Side-chain replacements in a nanobody against a cupin protein

The target is a quercetin dioxygenase-like cupin family protein from Actinomycetes.

Target sequence: MQKTSLTALARHELEHAQNSSSGRSAKTVFGGREHALRQTLIALREGVTMGDHESPGDATVHVLSGRIELTTADASWSGWNGDLIIVPDAIHNVRALEDSVLLLTVVKKA

Starting nanobody, numbered sequentially along the chain: QVQLVETGGGLVQPGGSLRLSCTASGFAFSKFTMTWYRQAPGKQRELVAVIDGITGDTNYTDSVRGRFTISRDNTKNMVYLQMNSLKPEDTAVYYCNVPAYNSWGQGTQVTVSS

Co-folded model of the target and the binder:
Amino acid sequence: MQKTSLTALARHELEHAQNSSSGRSAKTVFGGREHALRQTLIALREGVTMGDHESPGDATVHVLSGRIELTTADASWSGWNGDLIIVPDAIHNVRALEDSVLLLTVVKKA
Amino acid sequence: QVQLVETGGGLVQPGGSLRLSCTASGFAFSKFTMTWYRQAPGKQRELVAVIDGITGDTNYTDSVRGRFTISRDNTKNMVYLQMNSLKPEDTAVYYCNVPAYNSWGQGTQVTVSS
């Protein structure tokens, strides 16, 4: 059995993002070719945008800390620490409104 | 062209109130999240309040929760920040922002001093 502290990983990845020229850092927490489920922890410095993306399947964003906004062509949704955002089936981006860490969960449908 | 213009700043005593306004143009205002940020002298800009575009849900940084209220009027393309129980620590330039377009107003000064 393996356990990962998302709290500890979030702190580490945010420090890495803060020292990165892109202002981003990401770590796959769970996944692989034999798994439909993928979970990636993503740290973003304030003002950094990740995207644009299309979702390859069902996806959620769990805001572990900070504040983010998910934006499509015609609307946006905000997420605060503790919020879960259901990713729309549309091209979108995510912008950090302050230093933020989020957990992206994707289930790829075959 | 996205344009944001803040008004309503001023000098106020501790415990006082101010209402900031932001007039927005150049985008489909009603569907987009609007925010207020502030920047105190010598500090980095910080998020203060958010009003969600689709749901209208609001949220605040901890230091202003219960004292500040963000609201919007979609018929006038306006965002407001009602600031009550003001403290010297609230002294800053306050900025309206549309995160989706990374667009900012020029700011309005709020000074809380006796």

All structures and binding effects here are computed predictions, not experimental measurements.

The first mutant changes binder Lys31 to Gly and Asn59 to Val. Lys31 rests on target Ala75 and shares a backbone hydrogen bond with Ser76, while Asn59 lies against target Trp80. With this pair, the nanobody ends up binding worse in the prediction. No reliable bound arrangement emerges, and the two effects cannot be separated. The starting design remains the parent, the best design so far, on which each mutant is built.

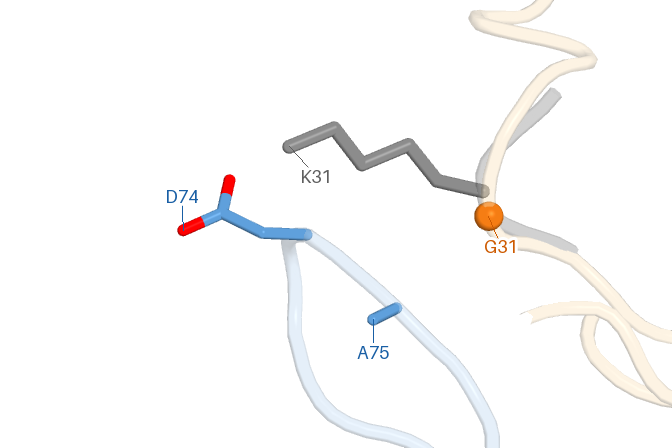
Binder Lys31 to Gly near target Asp74 and Ala75, with the old side chain gray, the new one orange and target residues blue. Each close-up shows one of several predicted models, with close polar atoms joined by dashes; the text follows the consensus of the predictions, so the two can differ.

Next comes binder Thr35 to Arg, where the threonine only grazes target Leu97. Seemingly, this mutant's predicted affinity is lower than the parent's. Its placement is uncertain, but a long, charged arginine may not fit where a small residue sat.

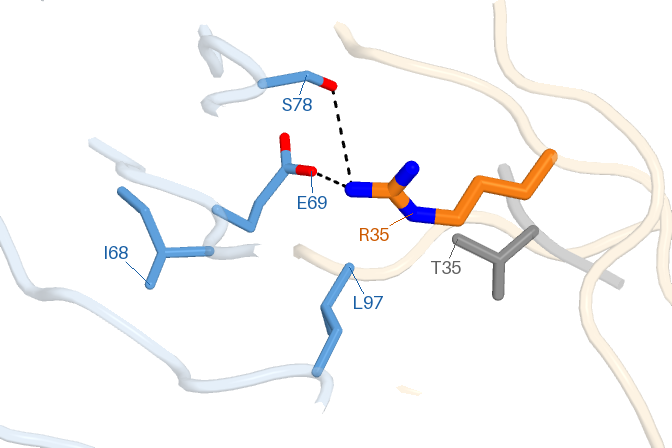
Binder Thr35 to Arg near target Ile68, Glu69, Ser78 and Leu97.

Asn102 to Tyr alters a residue in the binder's CDR3 loop that leans on target Arg95. In this mutant, the modelled hold on the target is weaker. No dependable structure results, so contacts cannot explain the loss.

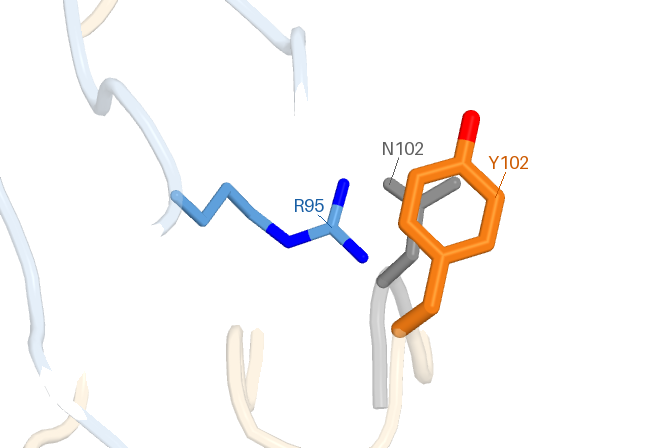
Binder Asn102 to Tyr beside target Arg95.

Binder Thr33 to Val comes together with Ala100 to Leu. Thr33 touches target Glu69 and hydrogen-bonds to Ser76 through both backbone and side chain. Ala100 touches target Thr71 and makes a backbone hydrogen bond to Glu69. Against the parent, the pair likely wins on predicted binding and is carried forward. Val33 keeps the backbone bond and packs against target Glu69, Ser76, Trp77 and Ser78. Leu100 only brushes its neighbours, and binder Asn102 eases off target Arg95. Valine's broader packing on the target strand may help, though neither replacement is tested alone.

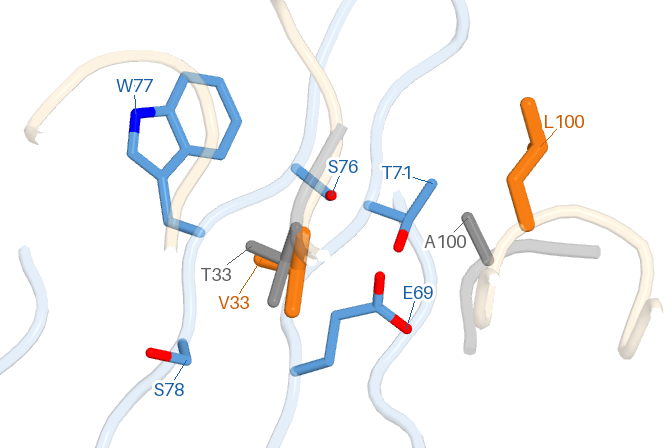
Binder Thr33 to Val and Ala100 to Leu with target Glu69, Thr71, Ser76, Trp77 and Ser78.

In the binder's CDR1, Phe32 to Asn removes a ring lying against target Asp74, Ala75 and Ser76. The nanobody is predicted to end up binding about as well as before, so the parent stays. Asn32 hydrogen-bonds to target Ser76 and the Asp74 backbone. Salt bridges also appear from binder Lys31 and Arg45 to target Asp74 and Glu46, respectively. Polar gains may offset the lost packing.

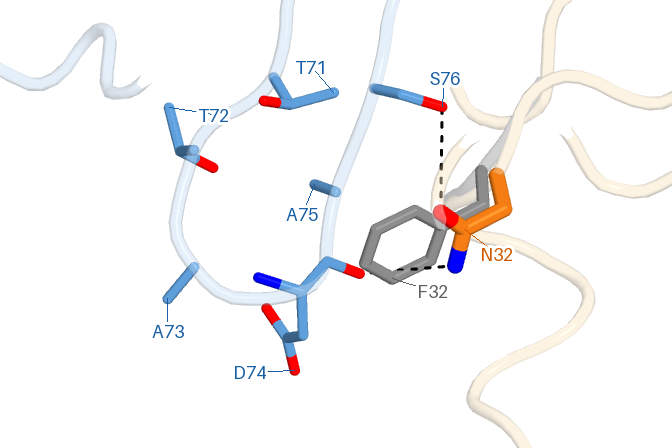
Binder Phe32 to Asn beside target Thr71 through Ser76.

Binder Val33 to Gln is paired with Thr58 to Asn. Val33 sits against target Glu69 and Ser76 through Ser78, whereas Thr58 hardly reaches target Trp80. This mutant's computed affinity appears far lower than the parent's. Its position is unresolved. Glutamine may be too long for the valine's space, although Asn58 could also contribute.

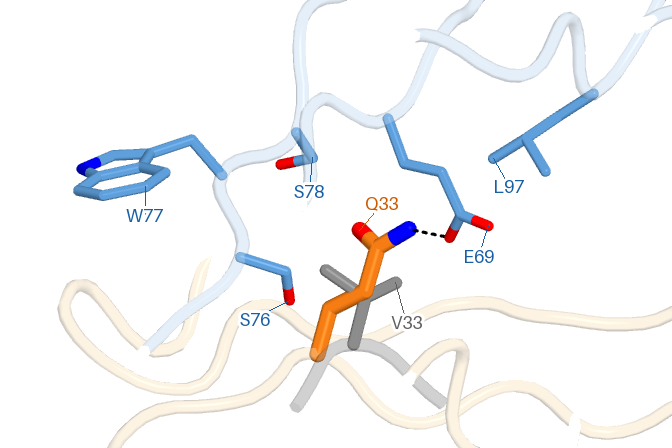
Binder Val33 to Gln among target Glu69, Ser76, Trp77, Ser78 and Leu97.

Another mutant combines binder Lys31 to Leu with Pro99 to Lys. Lys31 contacts target Ala75 and Ser76, and Pro99 nestles against target Glu69 and Leu97. Here the predicted hold is much weaker, with no trustworthy bound structure. Losing proline's rigidity could unsettle CDR3, but that replacement is not isolated.

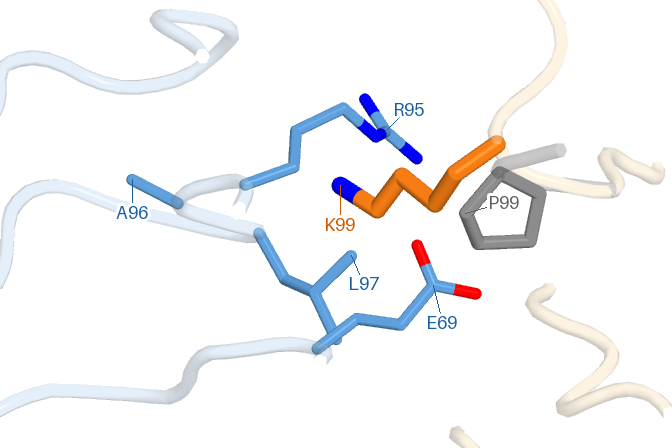
Binder Pro99 to Lys, overlaid on the parent's pose, near target Glu69, Arg95, Ala96 and Leu97.

Ile54 to Val shortens a binder CDR2 residue that touches target Trp77. Against the parent, it likely ties on predicted binding and is not kept. Val54 still meets that tryptophan, while binder Val50 and Asp52 gain contact with target Trp80 and Trp77, respectively. Isoleucine's extra carbon seems dispensable.

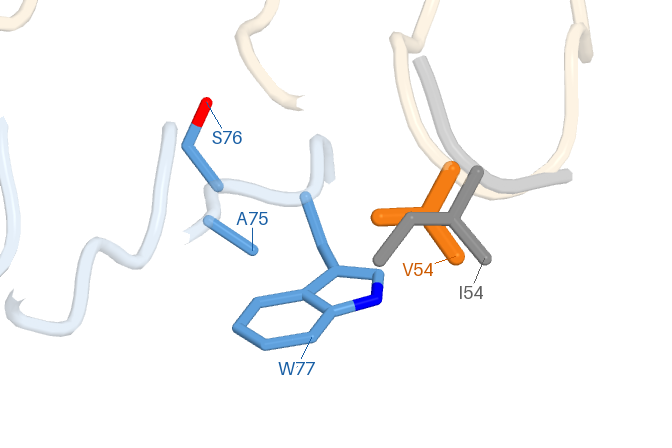
Binder Ile54 to Val near target Ala75, Ser76 and Trp77.

Also in CDR2, Val50 to Met replaces a side chain resting on target Leu97. With methionine, the nanobody is expected to end up binding worse. No clear arrangement emerges, but a long, flexible chain may fit less well than a compact, branched one.

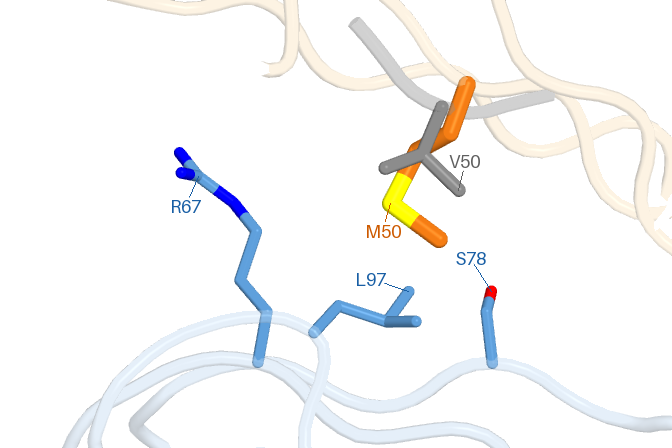
Binder Val50 to Met near target Arg67, Ser78 and Leu97.

Binder Asp52 to His is tried with Leu100 to Lys. Asp52 hydrogen-bonds to the backbone and side chain of target Ser78, while Leu100 skims target Glu69 and Thr71. The mutant's predicted affinity seems far below the parent's. Its geometry is uncertain. Histidine may disrupt the bonds to the serine, though the lysine's share is unknown.

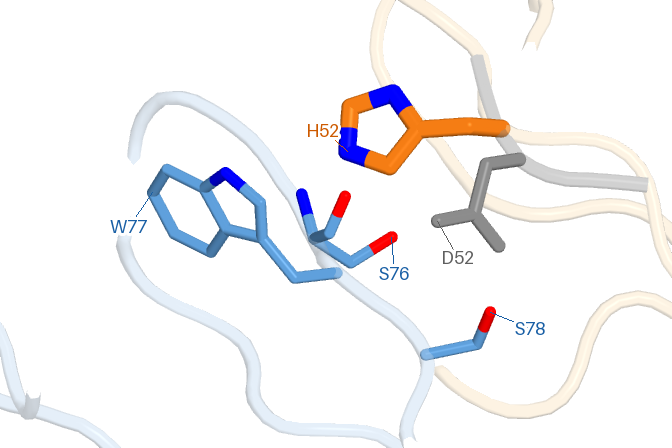
Binder Asp52 to His beside target Ser76, Trp77 and Ser78.

Binder Asn97 to Asp changes a residue that hydrogen-bonds to target Arg95. In this mutant, the computed hold is weaker. An acid near arginine might suggest a salt bridge, but there is no reliable complex to show one or to explain the loss.

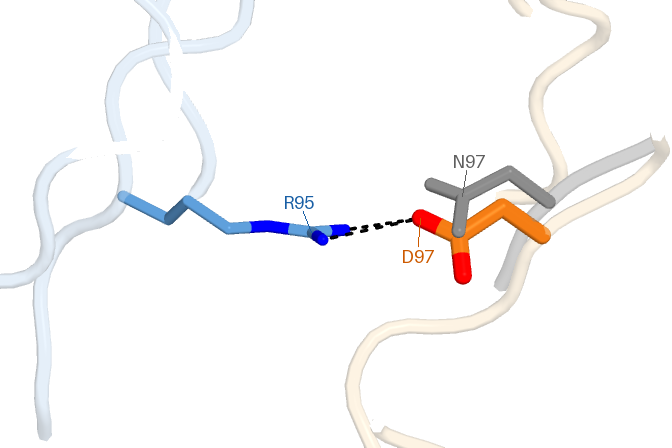
Binder Asn97 to Asp beside target Arg95.

Binder Val33 to Tyr puts a ring where valine meets target Glu69 and Ser76 through Ser78. Against the parent, it likely loses on predicted binding. The mutant cannot be placed with confidence. Like the glutamine mutant, it suggests that room here is limited.

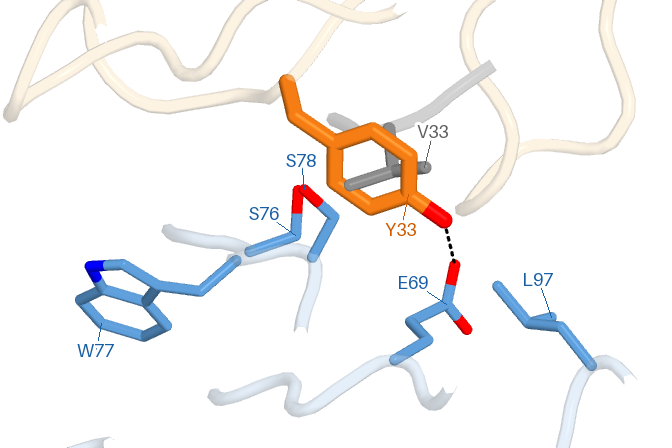
Binder Val33 to Tyr among target Glu69, Ser76, Trp77, Ser78 and Leu97.

Binder Lys31 to Leu and Val50 to Met now appear together. The lysine contacts target Ala75 and Ser76, and the valine target Leu97. The nanobody ends up binding far worse in the prediction, without a settled orientation. Methionine alone gives a milder loss, so Leu31 probably adds a penalty.

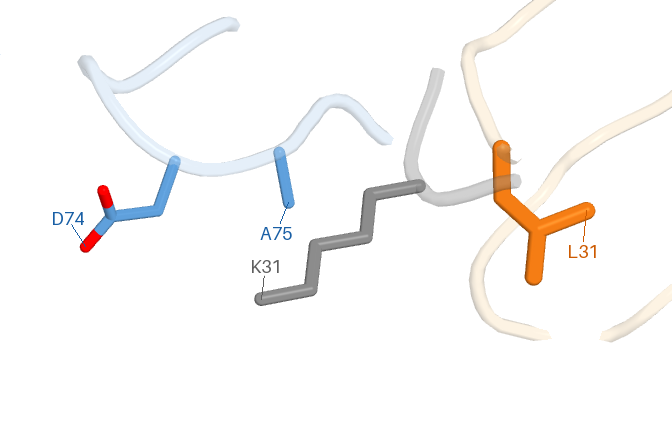
Binder Lys31 to Leu, overlaid on the parent's pose, near target Asp74 and Ala75.

Binder Val50 to Ile adds a carbon to the side chain touching target Leu97. Seemingly, the modelled affinity is higher, and this mutant becomes the parent. Ile50 reaches target Arg67 and Trp80 as well as Leu97, and binder Asn59 also meets that arginine. Unlike methionine, isoleucine keeps valine's branching near the backbone, which may let it fill space with less flexibility.

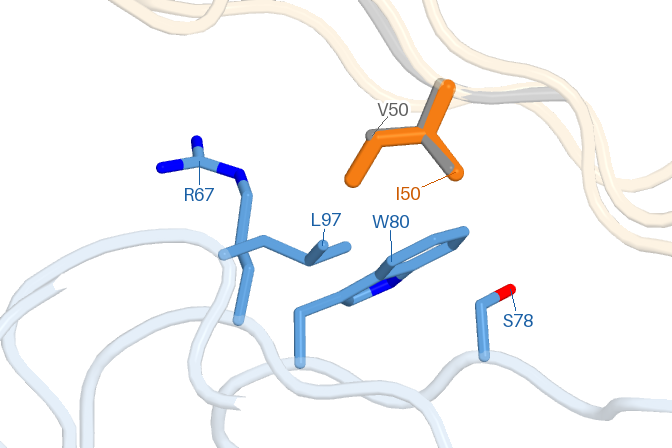
Binder Val50 to Ile among target Arg67, Ser78, Trp80 and Leu97.

Binder Asp52 to Ser shortens the residue bonded to both the backbone and side chain of target Ser78. In this mutant, the predicted hold is weaker. Ser52 keeps only the side-chain bond, and binder Ile50 loses contact with target Trp80. Serine is probably too short to bridge both partners.

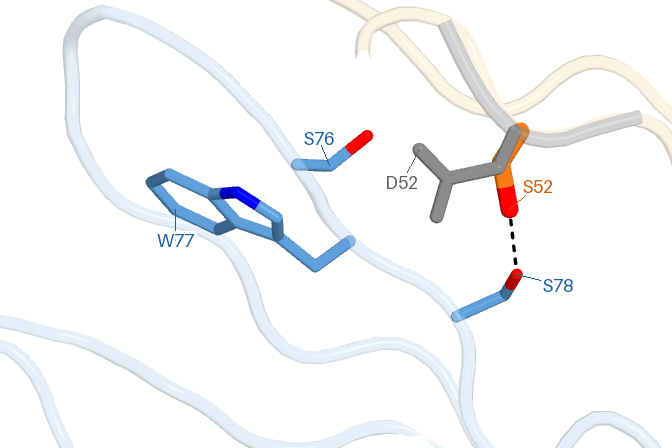
Binder Asp52 to Ser beside target Ser76, Trp77 and Ser78.

Binder Asn102 to Trp enlarges a residue that now only grazes target Arg95. Against the parent, it likely wins on predicted binding by a wide margin and is kept. Trp102 lies against target Glu46, Gly47 and Arg95. Binder Asp52 gains contact with target Trp77, and binder Leu100 a backbone bond to target Glu69. The broad indole may cover surface that tyrosine cannot, although tyrosine was tried in a different parent.

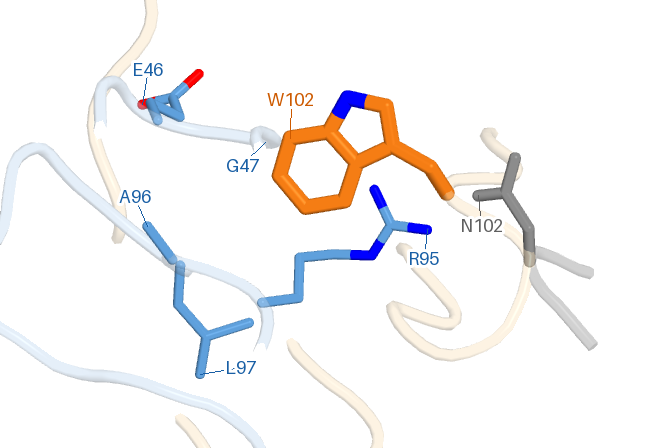
Binder Asn102 to Trp near target Glu46, Gly47, Arg95, Ala96 and Leu97.

The best design carries Thr33 to Val, Val50 to Ile, Ala100 to Leu and Asn102 to Trp. It has a confidently modelled interface and is predicted to bind far better than the starting nanobody.

Final sequence: QVQLVETGGGLVQPGGSLRLSCTASGFAFSKFVMTWYRQAPGKQRELVAIIDGITGDTNYTDSVRGRFTISRDNTKNMVYLQMNSLKPEDTAVYYCNVPLYWSWGQGTQVTVSS

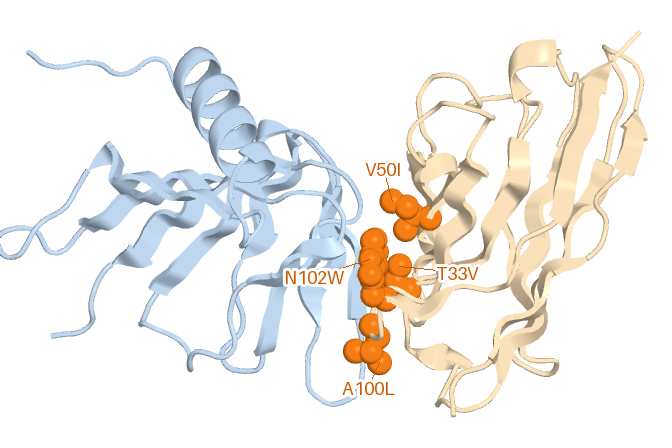
The final complex, with the target pale blue, the binder pale orange and the changed side chains as orange spheres.

Against this target, the predictions favor a binder that hydrogen-bonds along the strand from Ser76 to Ser78 and packs closely beside it. The backbones of binder residues 31 and 33 engage target Ser76, while binder Asp52 holds target Ser78. The preferred binder side chains are a compact one such as valine at 33, isoleucine at 50 against target Arg67 and Leu97, and tryptophan at 102 across target Glu46, Gly47 and Arg95. Binder positions 32 and 54 are more forgiving, accepting asparagine and valine, respectively.

The predictions also favor keeping binder Thr35 and Asn97 and, on evidence from paired replacements only, Lys31 and Pro99. They argue against long or bulky residues at 33, methionine at 50, giving up aspartate at 52, and treating tyrosine as a stand-in for tryptophan at 102.